Scientist: The target is a DUF1499 domain-containing protein from a Paracoccaceae bacterium, with this sequence: MGMDTSGQGMKSMTFWFLAILVLGVMAYIRHAPSDPTQWHVPIFVTENATYAGGAERFVAGDPGTLMQKLDQIIQSEPRSTQIAGQSEDGHVTYVVRTRWMGYPDYVTVQSAQNGIQIYSRLWFGKSDLGVNANRLDRWIAQLN

The starting design is a 63-residue minibinder: QPPSKEEQERLAKKEALKKEVLAIAQEEEKEKAAADPSVLEDAYSTKTLYEYQELFEKKLAAQ

In silico complex, binder last:
Amino acid sequence: MGMDTSGQGMKSMTFWFLAILVLGVMAYIRHAPSDPTQWHVPIFVTENATYAGGAERFVAGDPGTLMQKLDQIIQSEPRSTQIAGQSEDGHVTYVVRTRWMGYPDYVTVQSAQNGIQIYSRLWFGKSDLGVNANRLDRWIAQLN
Amino acid sequence: QPPSKEEQERLAKKEALKKEVLAIAQEEEKEKAAADPSVLEDAYSTKTLYEYQELFEKKLAAQ
């Protein structure tokens, strides 16, 4: 039943078009594939650093013990999935997705001679609003 | 507080070096996979990772 308000009909069609577009974008983001060849690469973390799209952390200690403990912590993180490698091999990559939009952040953990290297970074956008640094610091606090 | 302009420039130079070494690593692994079909492209052994880390550290020290 059409309403006798031509301006309302036009706005209603525009509303539905925008709603479908938003749902399409959300579906695309949630189903975007996690390509291991892009994300499961060597990382080079020699110091703690935080930047607009991610964070790097180095944790001194026995690499094998730290890799194992951190793997347990990350496997317990909500919406975390291991996409490549193994912690037992000293090089492993995970995807962690946000609750609402499912936006992926990629976390790579790599052994070093005197500790472990951790690099967490966003897939999309210019700023992670501190999310990657906060996540890494939460995990590192649990290693002690 | 945002990092100083000098710290931003230092981090940018370090990031550029990371990209350089990563490009070397990816090219070498591609060549290994092409030469030996049993070797998977983008697979990194622990020995290989230590070699690339050492390369990065040498280049960083040379800056």
């Amino acid at each position: 039943m059409g309403m006798d308000t031509s301006g309302q009909g036009m706005k209603s069609m525009t509303f539905w078009f925008l709603a479908i577009l938003v749902l399409g974008v959300m579906a695309y983001i949630r189903h975007a594939p996690s390509d291991p060849t892009q994300w499961h690469v060597p990382i080079f973390v020699t110091e703690n650093a935080t930047y607009a799209g991610g964070a790097e952390r180095f944790v001194a200690g026995d690499p094998g013990t730290l890799m194992q403990k951190l793997d347990q912590i990350i496997q317990s993180e909500p919406r975390s999935t291991q996409i490549a490698g193994q912690s037992e091999d000293g090089h492993v990559t995970y995807v962690v997705r946000t609750r609402w939009m499912g936006y992926p952040d990629y976390v790579t953990v790599q052994s070093a001679q005197n500790g472990i290297q951790i690099y967490s970074r966003l897939w999309f956008g210019k700023s992670d609003l501190g999310v990657n640094a906060n996540r890494l610091d939460r995990w590192i606090a649990q290693l002690n | 507080q945002p990092p100083s302009k000098e710290e931003q420039e230092r981090l940018a130079k370090k990031e550029a070096l990371k990209k350089e070494v990563l490009a070397i690593a990816q090219e070498e692994e591609k060549e290994k996979a092409a030469a030996d079909p049993s070797v998977l492209e983008d697979a990194y052994s622990t020995k290989t990772l230590y070699e690339y880390q050492e390369l990065f550290e040498k280049k960083l020290a040379a800056q």

How does it sit on the target?

Colleague: All the structures and binding outcomes here are computed, not measured. The binder uses two helices and the loop between them. Its K18, V21, Y52 and F56 gather around target F44, while its Y44 and L49 rest against target P42. On the first helix, R10 and K14 form salt bridges with target E47, and K18 pairs with target E56. This design is our template until a mutated one is predicted to bind better.

Scientist: What happens with K to Q at position 14 and F to S at position 56?

Colleague: Besides pairing with E47, binder K14 hydrogen-bonds to target T46, and F56, on the second helix, lies against target F44 and T46. Predicted binding is greatly reduced, and no reliable pose emerges. Losing the charge, the aromatic ring or both could be responsible.

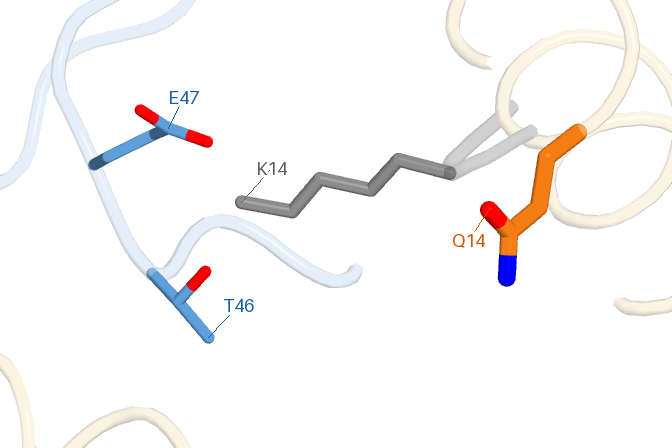
K to Q at binder position 14 beside target T46 and E47, with the old side chain gray, the new one orange and target residues blue. Throughout, dashed lines are the polar contacts of just the one model drawn; the text goes by what most predictions agree on, which may be fewer bonds.

Scientist: And L to K at position 49 with F to Y at position 56?

Colleague: Binder L49, on the second helix, nestles against target P42, H91 and Q110, and F56 covers target F44 and T46. The pair is computed to be strongly unfavorable, leaving the binder's placement uncertain. Burying a charge where leucine fits is probably costly, though the added hydroxyl may also interfere.

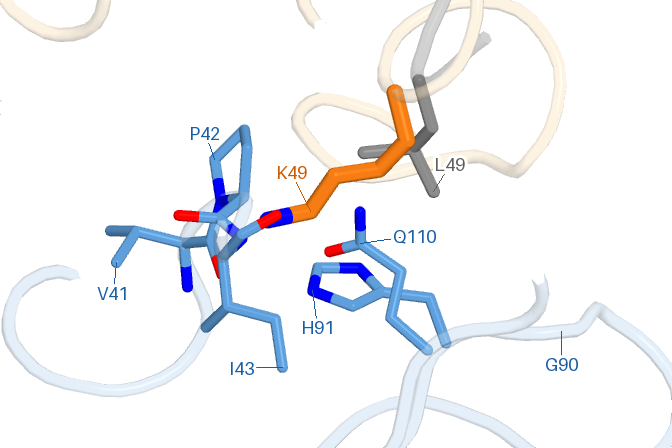
L to K at binder position 49, near target P42, H91 and Q110.

Scientist: What about L to P at position 22 and Y to I at position 44?

Colleague: L22, in the binder's first helix, contacts target V41, and Y44, in its loop, leans on target P42. This design is predicted to bind far worse and has no dependable pose. Proline tends to break helices, and isoleucine lacks a flat ring to lay against P42, so either could contribute.

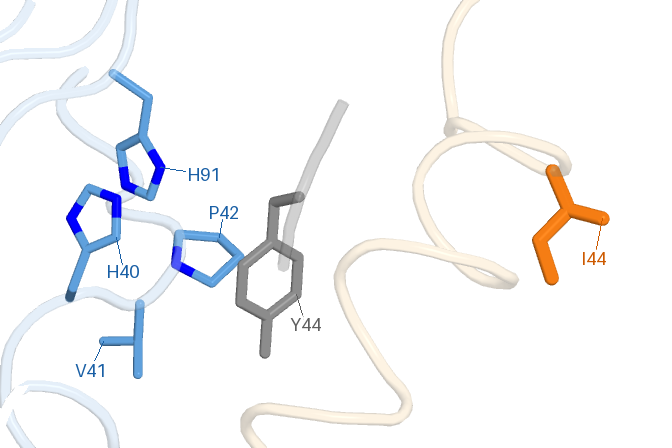
Y to I at binder position 44, with target H40, V41, P42 and H91.

Scientist: How about E to A at position 15 and T to L at position 46?

Colleague: Binder E15 sits near target E56, another negative charge, and binder T46 hydrogen-bonds to the backbone of target D89. Predicted binding is improved, and this becomes the template. A15 makes no lasting contact, and L46 only grazes target D89, G90 and S111. Elsewhere, binder K18 gains a hydrogen bond to the backbone of target F44, and binder Y50 settles against target S111. Relief of charge repulsion is a plausible reason, but the mutations arrive together.

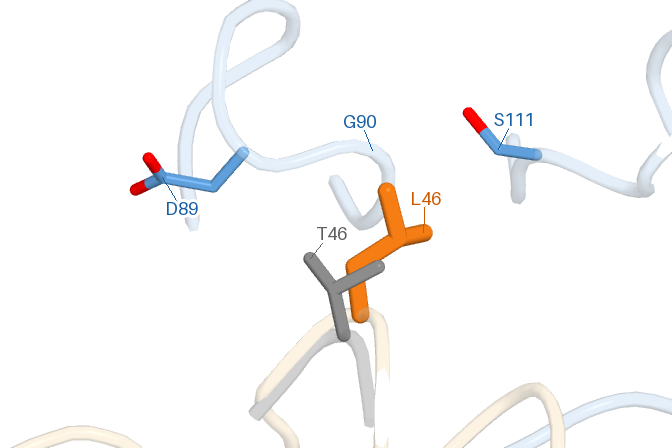
T to L at binder position 46, beside target D89, G90 and S111.

Scientist: Suppose we make L to I at position 11 and L to T at position 46?

Colleague: Binder L11, on the first helix, rests on target Y51, while L46 has that light contact around target G90. The combination is predicted to be harmful, so both leucines stay. Threonine regains its hydrogen bond to the backbone of target D89, but I11 only brushes Y51. The restored bond apparently cannot make up for what one or both leucines provide.

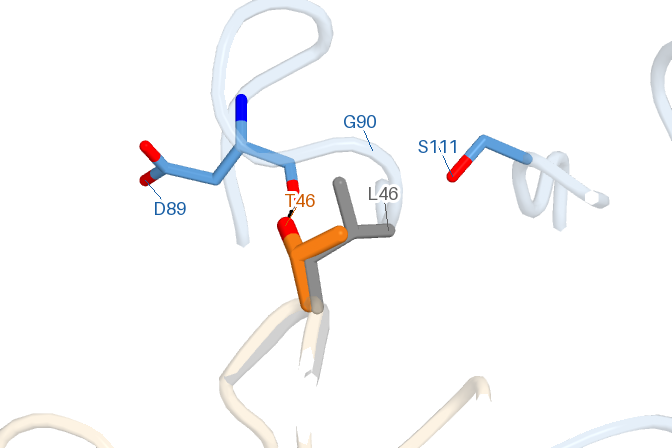
L to T at binder position 46, beside target D89, G90 and S111.

Scientist: What do Y to F at position 52 and F to L at position 56 do?

Colleague: Both binder rings press on target F44, and F56 also reaches target T46. The changes are predicted to be highly deleterious, with no clear docking position. Both replacements are hydrophobic, which suggests that this patch also depends on ring shape or the tyrosine hydroxyl.

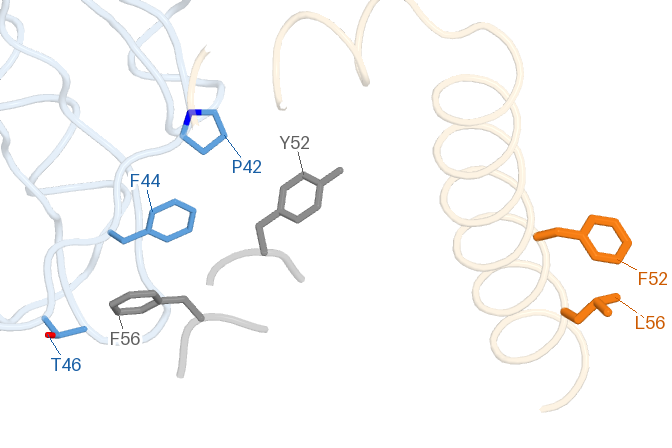
Y to F at binder position 52 and F to L at position 56, near target P42, F44 and T46.

Scientist: And A to Q at position 25 with Y to R at position 50?

Colleague: Binder A25, on the first helix, just reaches target P42, and Y50, on the second, lies along target S111, A112 and Q113. Predicted binding is sharply reduced, and the pose is unresolved. Glutamine may crowd P42, or arginine may be a poor substitute for the ring.

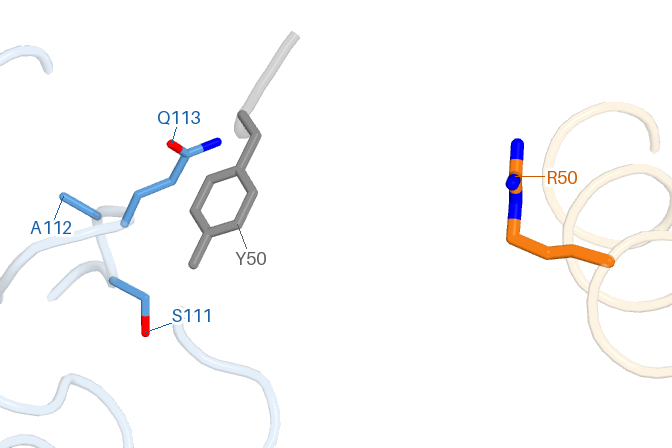
Y to R at binder position 50, with target S111, A112 and Q113.

Scientist: What about V to I at position 21 with Y to E at position 50?

Colleague: Binder V21 touches target F44, and Y50 covers that same stretch around target A112. This is computed to be very unfavorable, without a trustworthy pose. Designs with either charge at position 50 fare badly, hinting that the lost ring matters, although a bulkier residue at 21 could also crowd F44.

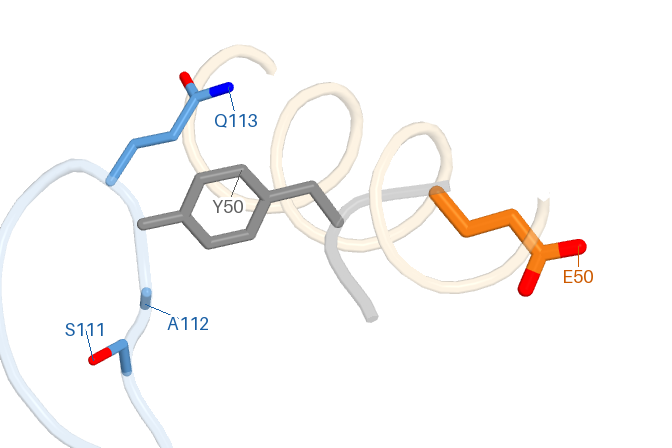
Y to E at binder position 50, with target S111, A112 and Q113.

Scientist: How does L to I at position 11 fare with Y to I at position 44?

Colleague: In the template, L11 meets target Y51, and Y44 meets target P42 and H91. The design is predicted to bind much worse and cannot be placed reliably. An earlier design carrying I11 keeps its pose, so suspicion falls mainly on losing the tyrosine.

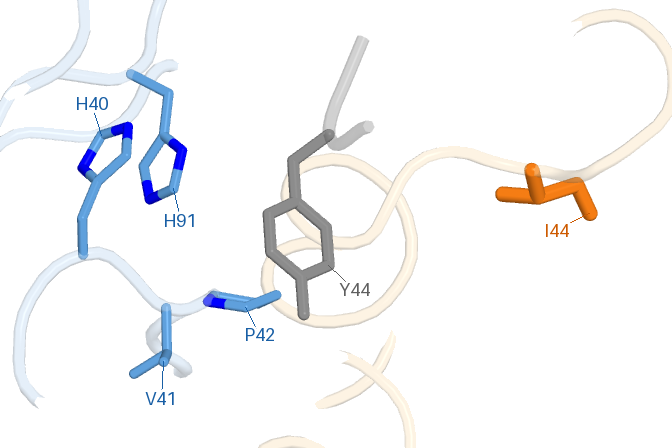
Y to I at binder position 44, near target P42 and H91.

Scientist: What follows from E to K at position 31 and L to V at position 46?

Colleague: Binder E31, on the first helix, has no stable target contact, and L46 skims target D89, G90 and S111. Predicted binding is essentially unchanged, so the template stays. V46 still lightly touches D89 and G90, and binder Y50 gains a hydrogen bond to the backbone of target A112. Both mutated positions seem to tolerate these changes, probably because they engage the target so little.

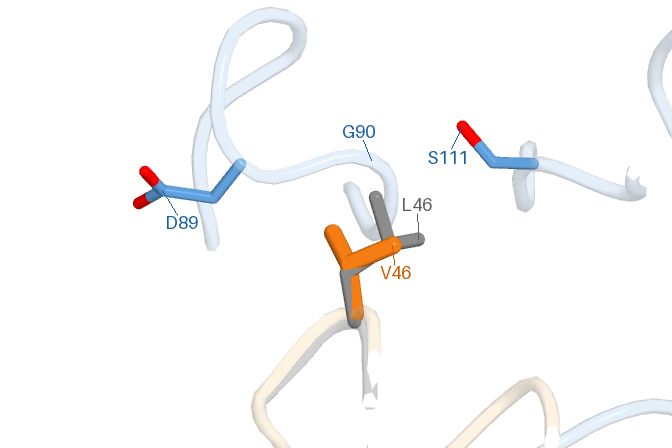
L to V at binder position 46, beside target D89, G90 and S111.

Scientist: And V to I at position 39 with Y to F at position 44?

Colleague: Both are in the binder's loop, where V39 makes no persistent contact and Y44 sits against target P42 and H91. The pair is predicted to be very harmful, with no settled pose. Phenylalanine keeps the ring, so the hydroxyl may matter, or I39 may disturb the loop. The contacts alone do not explain it.

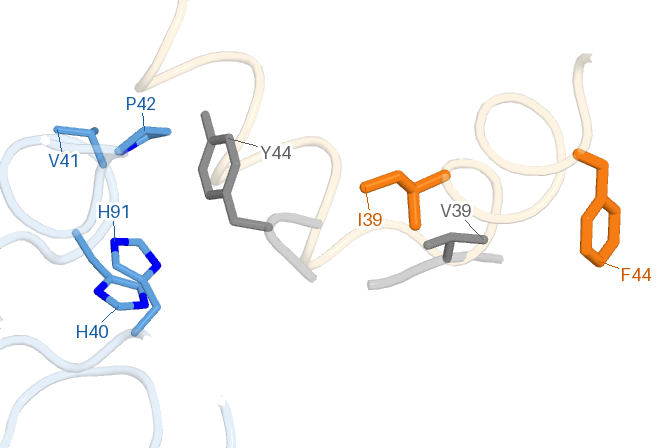
Y to F at binder position 44 and V to I at position 39, with target H40, V41, P42 and H91.

Scientist: What about E to A at position 31 and D to Y at position 42?

Colleague: Binder E31 has no regular partner on the target, and D42, in the loop, only skirts target H40 and G85. These mutations are predicted to be beneficial, and both enter the template. A31 remains unengaged, but Y42 lies against target P36, T37 and A84. Binder E41 now meets T37 too, while Y50 loses its packing against target S111. The larger ring probably helps by extending the interface, though its effect is not isolated.

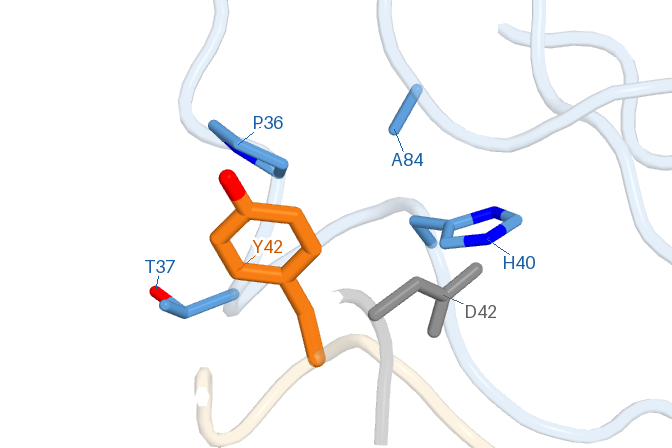
D to Y at binder position 42, among target P36, T37, H40 and A84.

Scientist: What happens with K to E at position 14 and Q to H at position 53?

Colleague: Binder K14 engages target T46 and E47, and Q53, on the second helix, hydrogen-bonds to target Q117. Predicted binding is far lower than the new template's, with no convincing pose. Glutamate would turn attraction to E47 into repulsion, and histidine may lack the geometry to bond with Q117.

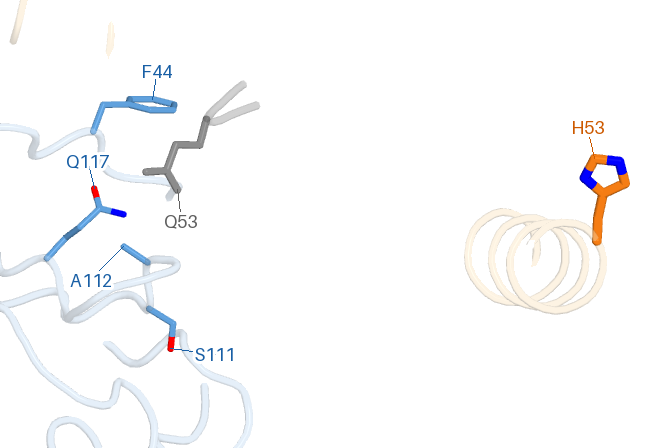
Q to H at binder position 53, with target F44, S111, A112 and Q117.

Scientist: How about Y to F at position 42 and Y to T at position 44?

Colleague: Binder Y42 covers target P36, T37 and A84, and Y44 rests on target P42. The result is computed to be strongly unfavorable, and the arrangement is uncertain. Threonine probably covers P42 poorly, in keeping with the other replacements of Y44, but the hydroxyl lost at 42 could count too.

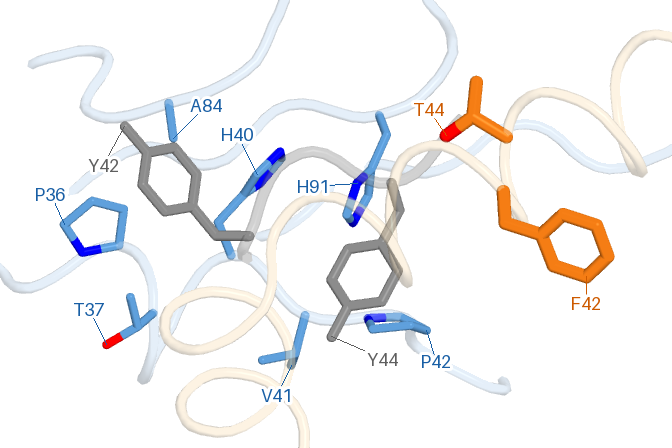
Y to F at binder position 42 and Y to T at position 44, near target P36, T37, P42 and A84.

Scientist: And Y to I at position 44 with F to V at position 56?

Colleague: Here binder Y44 contacts target P42, and binder F56 contacts target F44. This design is predicted to bind far worse, with no well-defined pose. Replacing both rings with smaller, branched side chains likely weakens the packing at both patches.

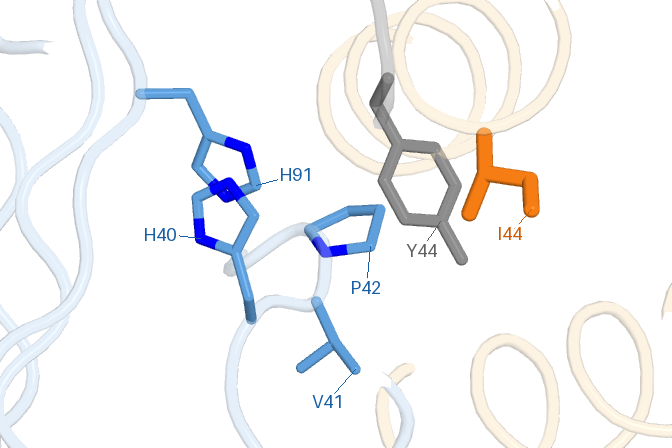
Y to I at binder position 44, alongside target H40, V41, P42 and H91.

Scientist: What about L to A at position 22 and Y to I at position 42?

Colleague: Binder L22 sits on target V41, and Y42 on target P36, T37 and A84. The mutations are predicted to be severely deleterious, and the binder has no reliable placement. Alanine may be too short to reach V41, and isoleucine may not span the tyrosine's patch.

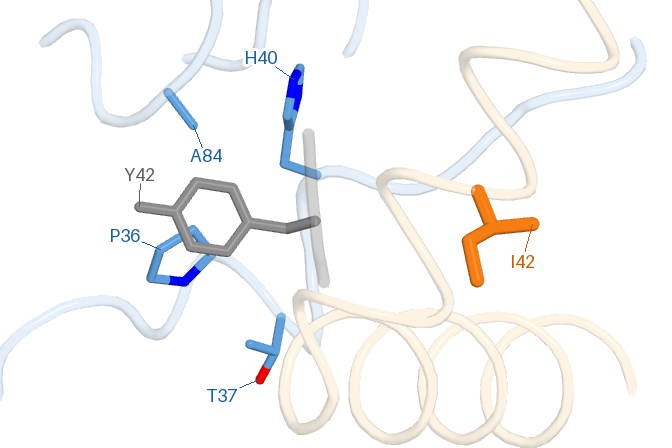
Y to I at binder position 42, among target P36, T37, H40 and A84.

Scientist: Which design comes out best overall?

Colleague: The one carrying E to A at position 15, E to A at position 31, D to Y at position 42 and T to L at position 46. It is predicted to bind far better than the start, with a confidently modelled interface. Its sequence is: QPPSKEEQERLAKKAALKKEVLAIAQEEEKAKAAADPSVLEYAYSLKTLYEYQELFEKKLAAQ

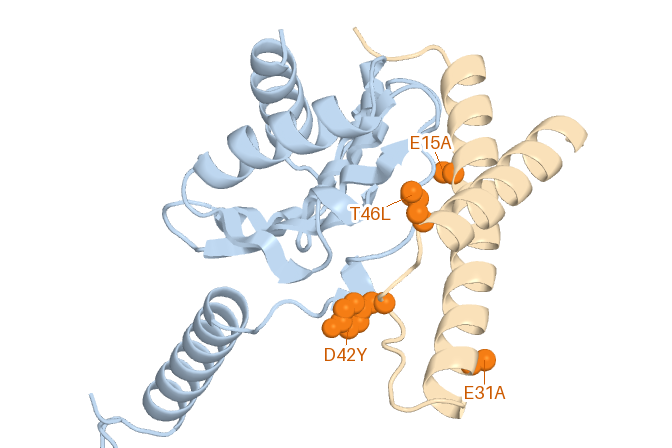
The final complex, with the target pale blue, the binder pale orange and side chains that differ from the start as orange spheres.

Scientist: So what does this target want from a binder?

Colleague: The predictions favor aromatic and hydrophobic packing along the target loop from V41 to F44. Binder V21, Y52 and F56 surround target F44, L22 meets target V41, and Y44 and L49 cover target P42. Tyrosines at binder positions 42 and 50 extend that surface toward target P36 and A112, respectively. The favored design also keeps positive side chains at 10, 14 and 18 facing target E47 and E56, a small neutral residue at 15, and glutamine at 53 for target Q117. Leucine or valine appears acceptable at 46.

The predictions disfavor designs that shrink the interface rings, add charge at 49 or 50, remove the positive charge at 14, or put proline or alanine at 22. Even swaps between tyrosine and phenylalanine deserve caution. Because every design changes two residues at once, each single-position preference remains an inference.